# Nanobody substitutions against an HD domain-containing protein

The nanobody covers a patch near the C-terminal end of an HD domain-containing protein from Methanomicrobiales, where two helical stretches and the loop between them present a mix of hydrophobic and charged side chains. The structures and binding effects described here all come from computation, and none has been measured.

Target sequence (possibly one domain of the protein): MREQDCIALLRHAGCSEGVIAHCRAVRDLALTYASNPIVDRDLVEAGALLHDIGRGVTHDLHHAEAGGAICRSLGLDDAVAAIVERHIGAGLTTDECSILNLTPCDCMPRTLEEKIVAHADNLVKGTRIITLEERLVRAIALPRRQRKRIYRLALEVELLR

Starting nanobody: QVQLQESGGGSVQPGGSLTLSCAASGYTRSITIMGWFRQAPGKENEGVAAILMSTGFTTYADSVKGRFTISRDNAKDTVYLRMNSLKPEDTAIYYCASFSLTRVLLDDFEYWGQGTQVTVSS

Predicted starting complex, target first:
């Protein structure tokens, strides 16, 4: 799937130019983790470009599940929809989704491509790349388990570079 | 490793002020982040404030913004939490924590102090 096609889908879903610029920045960073041949580079690129497609309909944490639904309604690969659904932080367990008033589901990233996109999204604020240290300082309000998962996800993905 | 010692806790009236300090010892050059956490009776541990040791970038929980200030003295390997306009809901054990982030997968990236009690009488 070409970049221009992903951007057109983002616009048709109602995403702002700010959201699109963010998705491009996340894609650029995510591809730096995708040079190892065990990683599906095309999947990482499409998943990163489309990860925030749900922001066309909502700006809260529901954008991940809304984005997955949009991807499936468009007939996109389930692997792309899974990246979109699992990109929040380092993932959310069923119980954590319930506490946050999201649909209870296990939204933990599982594949290398899902982990790469979630990690890259953690290190992009707007269009600016931030350090893991800044990301963790910004995570002070998260439960300890969620902060630990963000750190461990980062260590795992950084090994691919 | 890193050891942390909190001090400065105590009892105050609502509207009062306290300053907590946390002295770090051991491998303090590995510390990238220091922060304050609190646990009230029957509640989970929650983050209060954190500081990035290299830049001084700070963040705060919404419940304490405008009332609490975290600061650092890198020469003394010490961070402070100045707490103003204290409320009864600020009553908790306050813990200092340090984070030593590396590029190698390690389980020992968080170090915690023993805690210091802060009590704000209703």
């Amino acid at each position: 799937m070409r970049e221009q096609d992903c951007i057109a889908l983002l616009r048709h879903a109602g995403c702002s130019e700010g959201v699109i610029a963010h998705c491009r920045a996340v894609r650029d960073l995510a591809l730096t983790y995708a040079s190892n041949p065990i990683v599906d580079r095309d999947l990482v690129e499409a998943g990163a470009l489309l990860h925030d497609i749900g922001r066309g309909v909502t700006h809260d944490l529901h954008h991940a599940e809304a984005g997955g639904a949009i991807c499936r309604s468009l007939g996109l690969d389930d692997a792309v929809a899974a990246i979109v659904e699992r990109h929040i932080g380092a993932g959310l367990t069923t119980d954590e989704c319930s506490i946050l008033n999201l649909t209870p589901c296990d939204c933990m990233p599982r594949t290398l491509e899902e982990k790469i996109v979630a990690h890259a999204d953690n290190l992009v604020k707007g269009t600016r790349i931030i350090t893991l240290e800044e990301r963790l300082v910004r995570a002070i309000a998260l439960p300890r388990r969620q902060r630990k998962r963000i750190y461990r996800l980062a260590l795992e993905v950084e090994l691919l570079r | 490793q890193v050891q942390l010692q909190e001090s400065g806790g105590g009892s105050v009236q609502p509207g009062g002020s306290l300053t907590l300090s946390c002295a770090a010892s051991g491998y303090t050059r590995s510390i990238t982040i220091m922060g304050w956490f609190r646990q009230a009776p029957g509640k989970e541990n929650e983050g209060v404030a954190a500081i990035l040791m290299s830049t001084g970038f700070t963040t705060y929980a919404d419940s304490v913004k405008g009332r609490f200030t975290i600061s650092r003295d890198n020469a003394k390997d010490t961070v402070y939490l100045r707490m103003n306009s204290l409320k009864p809901e600020d009553t908790a054990i306050y813990y200092c924590a340090s984070f030593s982030l590396t590029r190698v997968l390690l389980d020992d990236f968080e170090y915690w102090g023993q805690g210091t009690q802060v009590t704000v009488s209703s």

Numbering runs sequentially along each chain and follows no antibody scheme. Each variant is compared with the baseline, meaning the best design so far, and every substitution is in the binder.

## A50V

A50V is predicted to impair binding severely. A50, in CDR2, lies against target I140, and with valine the complex can no longer be modelled reliably. The likely reason is that the site suits a methyl group but not a branched side chain.

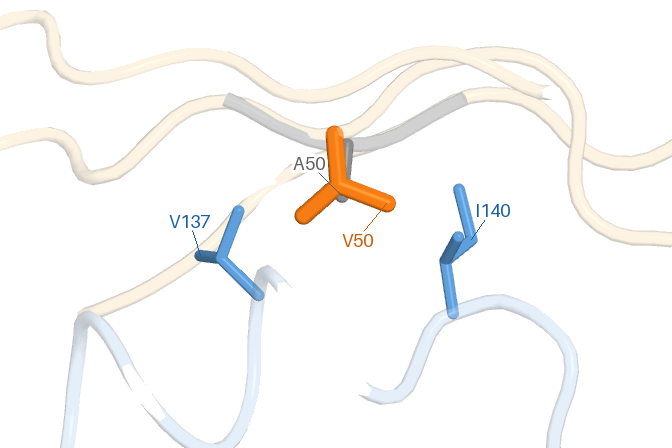
A50V near target V137 and I140, with the old side chain gray, the new one orange and target residues blue. Each close-up shows one of several predicted models, with close polar atoms joined by dashes; the text follows the consensus of the predictions, so the two can differ.

## I33W

The predicted effect of I33W is negative. I33, in CDR1, rests against target E133 and V137, whereas the tryptophan variant has no dependable binding mode. The indole may be the wrong shape for a space that isoleucine fills.

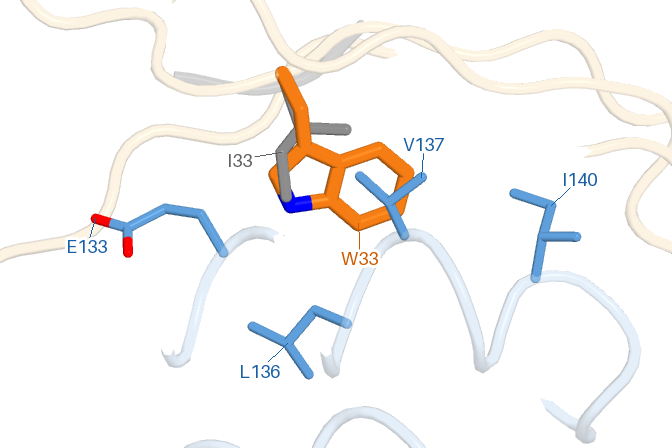
I33W with target E133, L136, V137 and I140.

## I33L + F109P

I33L + F109P is computed to be highly unfavorable. In the baseline, I33 meets target E133 and V137, and F109 in CDR3 meets target K148 and Y151; the variant's placement is uncertain. Leucine moves a branch point, while proline removes an aromatic ring and constrains the backbone, so either could be responsible.

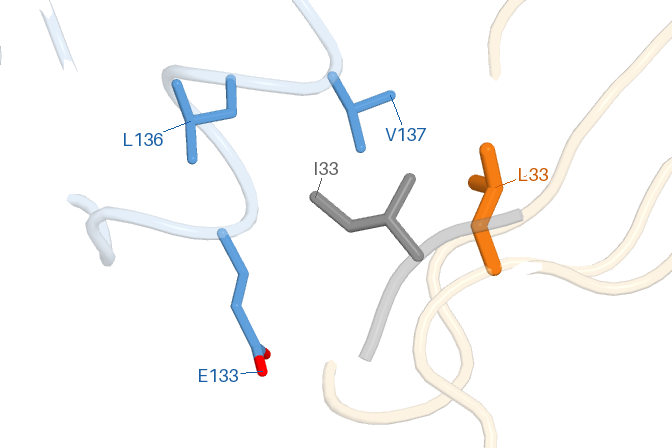
I33L with target E133, L136 and V137.

## T32Y

T32Y is expected to be a weaker binder. The CDR1 threonine only grazes target E133, and tyrosine finds no consistent partner. Such a small change in contacts does not explain the loss.

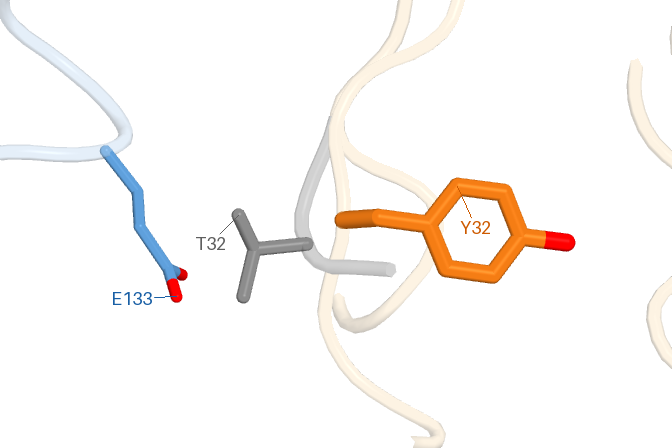
T32Y beside target E133.

## T59V

T59V is predicted to be tolerated, with no real gain. In CDR2, threonine contacts target V137 and I140, while the similarly sized valine contacts V137 and R138. The hydroxyl appears dispensable, and the baseline keeps T59.

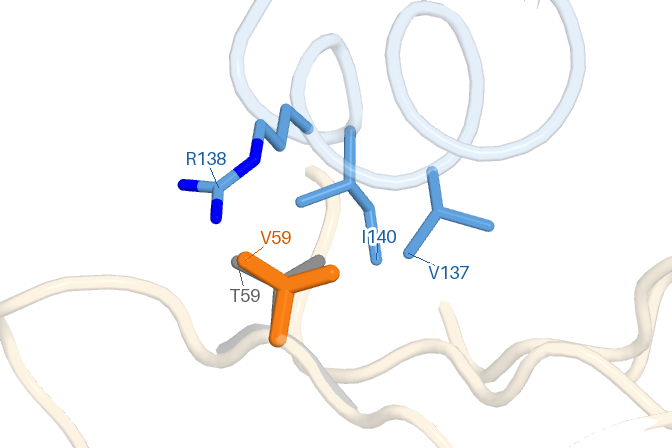
T59V with target V137, R138 and I140.

## F109V

F109V is predicted to be damaging. Phenylalanine lies against target K148 and Y151, but valine holds on to neither, probably because it is too short. Binder T32 also picks up target E133 as binder L101 loses it.

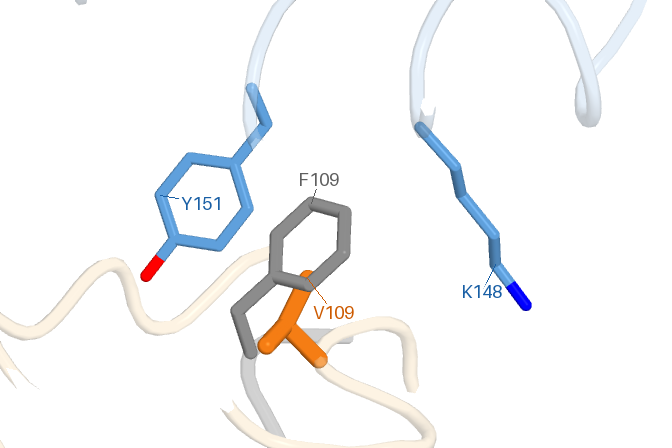
F109V with target K148 and Y151.

## T102R

T102R is predicted to improve binding and becomes the baseline. The CDR3 threonine only brushes target Y151 and L155, whereas R102 makes a backbone hydrogen bond to Y151. This suggests that the benefit comes from how the loop sits, more than from the added charge.

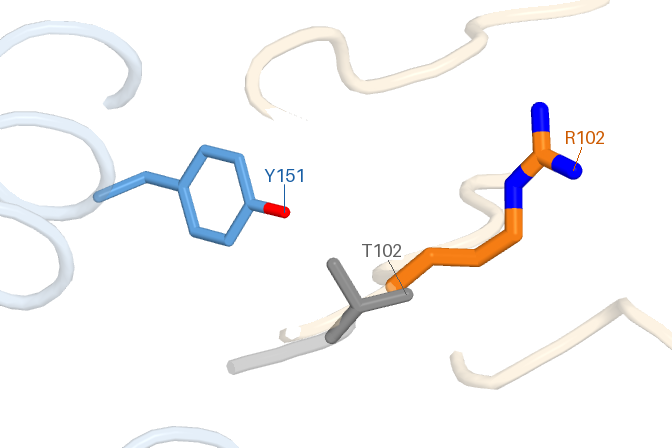
T102R beside target Y151.

## I33L

On its own, I33L is predicted to be very damaging. Isoleucine contacts target V137 in this baseline, and leucine leaves the complex without a trustworthy model. The two are isomers, so the site seems to select for shape as well as hydrophobicity. This substitution could be enough to account for the earlier result with F109P.

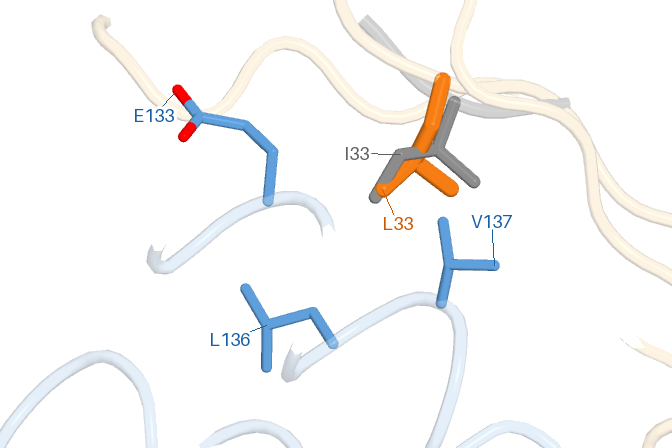
I33L with target E133, L136 and V137.

## L105M

The predicted effect of L105M is neutral. At this CDR3 position, leucine and methionine both just skim target L155, so a more flexible chain apparently offers little. L105 stays.

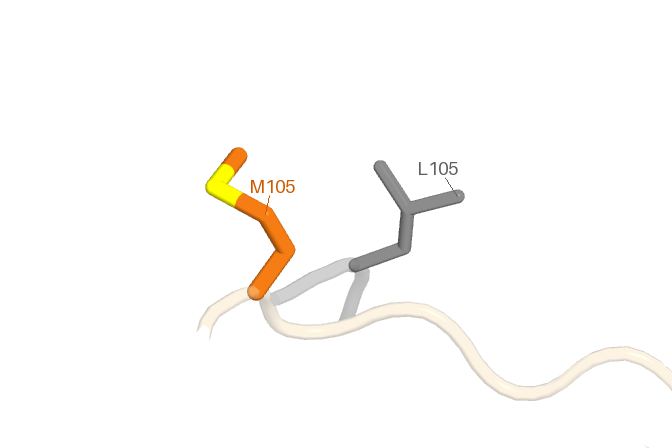
L105M, with no target residue near enough to draw.

## R29S

R29S is computed to make little difference and is not carried forward. Neither side chain at this CDR1 position engages the target consistently, which fits the indifference to losing a charge.

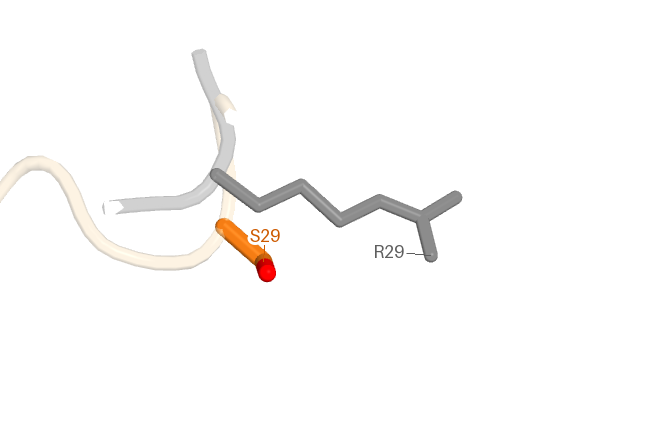
R29S, with no target residue close enough to appear.

## T32L

T32L is computed to be unfavorable, even though leucine turns threonine's glancing contact with target E133 into a firm one. Both leucine and tyrosine are larger and lack threonine's beta branch, so they may disturb CDR1, but the contacts do not settle the cause.

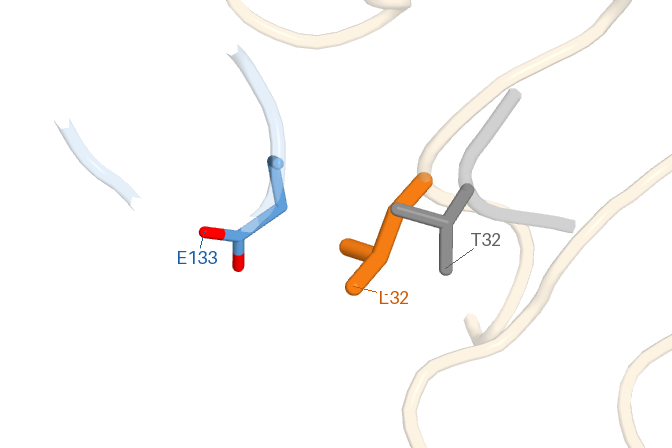
T32L beside target E133.

## F57L + T59Y

F57L + T59Y is expected to be a stronger binder, and both CDR2 substitutions join T102R in the baseline. F57 spans target E134, V137 and R138, while L57 keeps only E134. Y59 covers V137, R138 and I140, as T59 does in the preceding baseline.

Moving the aromatic ring from 57 to 59 may give a better fit over V137 and the arginine side chain. Neither substitution is tested alone, so the credit belongs to the pair.

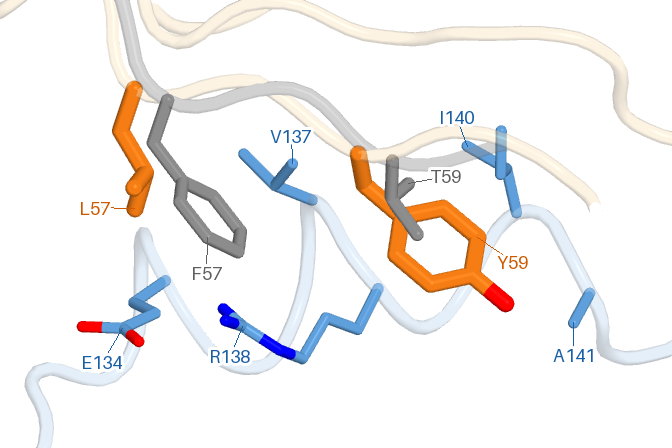
F57L + T59Y with target E134, V137, R138, I140 and A141.

## A50V

With the new CDR2, A50V again has a strongly negative predicted effect. This time the complex can be modelled: valine touches target V137 as well as alanine's partner I140, and binder F109 gains target R147. The added contacts do not explain the loss, though crowding would fit both tests of valine.

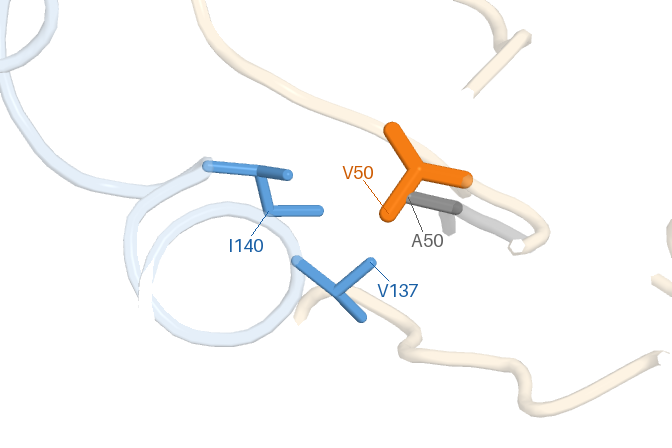
A50V with target V137 and I140.

## L105V

L105V is predicted to be tolerated but no better, so it is not kept. Leucine's light touch on target L155 becomes an equally light one on Y151 and L155. Binder L106 settles against L155, suggesting that the loop can adjust around a shorter side chain.

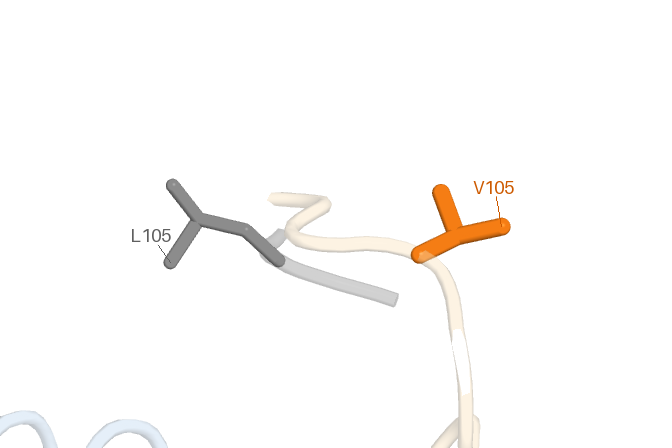
L105V, with the old binder superimposed on the new pose and no target residue near enough to draw.

## R103V

R103V is predicted to impair binding. The CDR3 arginine has only marginal contact with target Y151 and L155, and valine has no lasting contact at all.

The larger changes are in its neighbors. Binder L101 loses target L136, R102 loses its backbone hydrogen bond to Y151, and F109 loses K148, which binder D108 picks up. R103 may therefore help hold the loop in a useful conformation.

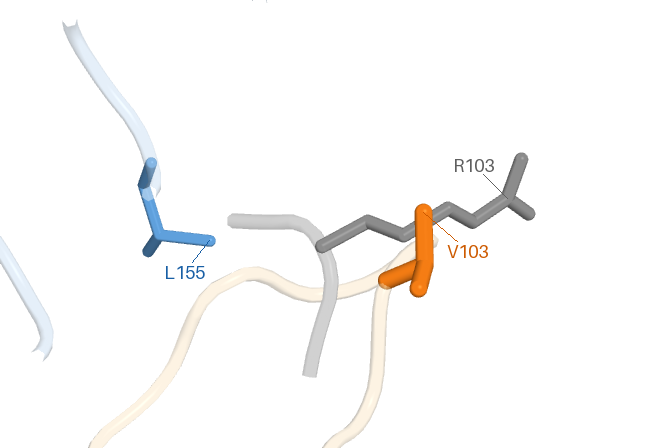
R103V beside target L155.

## L52F + R102E

L52F + R102E is computed to be roughly neutral, and the baseline is unchanged. In CDR2, F52 adds target V137 to leucine's contact with E133. E102 gives up the backbone hydrogen bond to Y151 and only grazes L155.

Elsewhere, binder L57 gains target E133, and binder F99 and V104 gain Y151. Binder L101 loses E133, and binder E110 loses a salt bridge with target R147. Gains and losses may cancel, but the two substitutions cannot be judged separately.

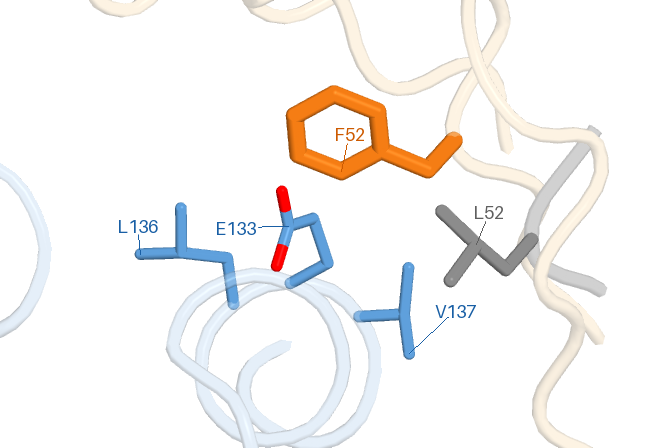
L52F with target E133, L136 and V137.

## L101R

L101R is predicted to be advantageous and enters the baseline. The CDR3 leucine lies against target E133, L136 and Y151. Arginine keeps Y151, exchanges L136 for L132 and forms a salt bridge with E133. Its long aliphatic stem can preserve hydrophobic contact while its tip pairs with the acid, a plausible source of the gain.

The surroundings shift too. Binder A50 gains target V137 and L52 gains E134 and V137, while I33 loses L136, Y59 loses I140 and F109 loses K148.

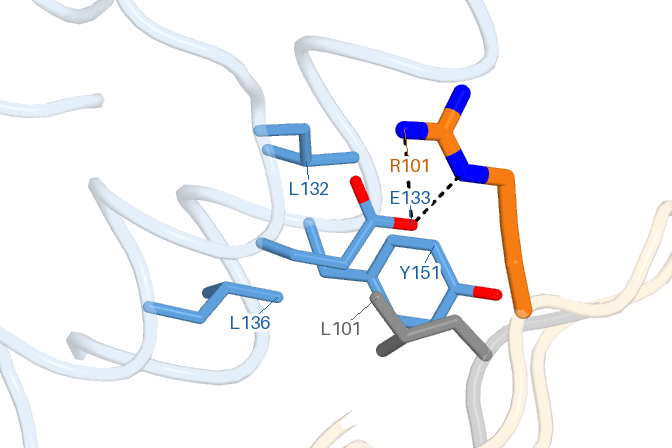
L101R with target L132, E133, L136 and Y151.

## L105I

L105I is predicted to leave binding about the same and is not adopted. Leucine now rests against target R152 and L155, whereas isoleucine turns to Y151. Binder L57 gains target R138, and binder L106 gains a backbone hydrogen bond to K148. As with methionine and valine, the position seems to accept another hydrophobic shape without benefit.

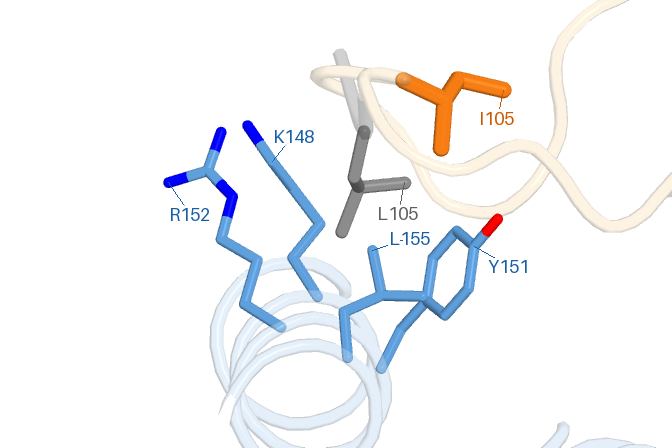
L105I with target K148, Y151, R152 and L155.

## The final design

The best design carries F57L + T59Y + L101R + T102R. It is expected to be a much stronger binder than the starting nanobody, and its interface is modelled with confidence.

Final sequence: QVQLQESGGGSVQPGGSLTLSCAASGYTRSITIMGWFRQAPGKENEGVAAILMSTGLTYYADSVKGRFTISRDNAKDTVYLRMNSLKPEDTAIYYCASFSRRRVLLDDFEYWGQGTQVTVSS

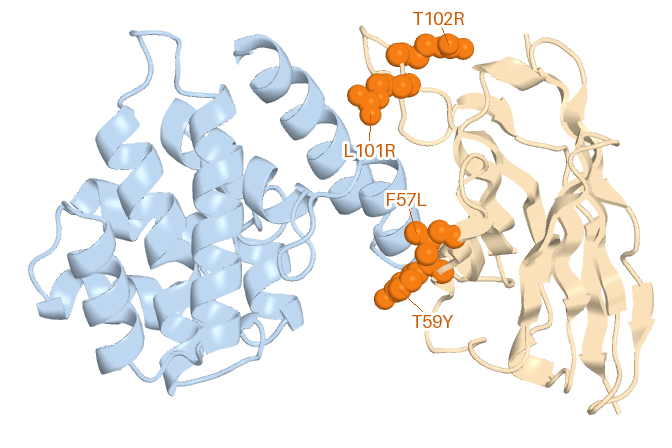
The final complex, with the target pale blue, the binder pale orange and side chains that differ from the start as orange spheres.

## What the predictions favor for this target

The hydrophobic patch at target V137 and I140 favors closely fitted side chains. Keep isoleucine at binder 33 and alanine at 50, since even the conservative I33L and A50V carry large predicted penalties. L52 and the L57/Y59 pair extend the coverage across target E133, E134 and R138, and framework F37 meets I140 and R147.

In CDR3, the predictions favor arginine at 101, which pairs with target E133 while contacting L132 and Y151. They also favor R102 over threonine, with its backbone hydrogen bond to Y151, and retaining R103 and the aromatic F109, which ends up against I140. In the final model, binder F99 covers target L136 and Y151, and acidic D107 and D108 form salt bridges with target R144 and R147 respectively, though none of these binder positions is varied.

Binder 105 accepts several hydrophobic residues, and 29 tolerates serine. Avoid bulkier side chains at 32, 33 and 50, and valine at 103 or 109. Added contact alone is a poor guide on this surface, as T32L and A50V both touch more of the target yet are predicted to bind more weakly.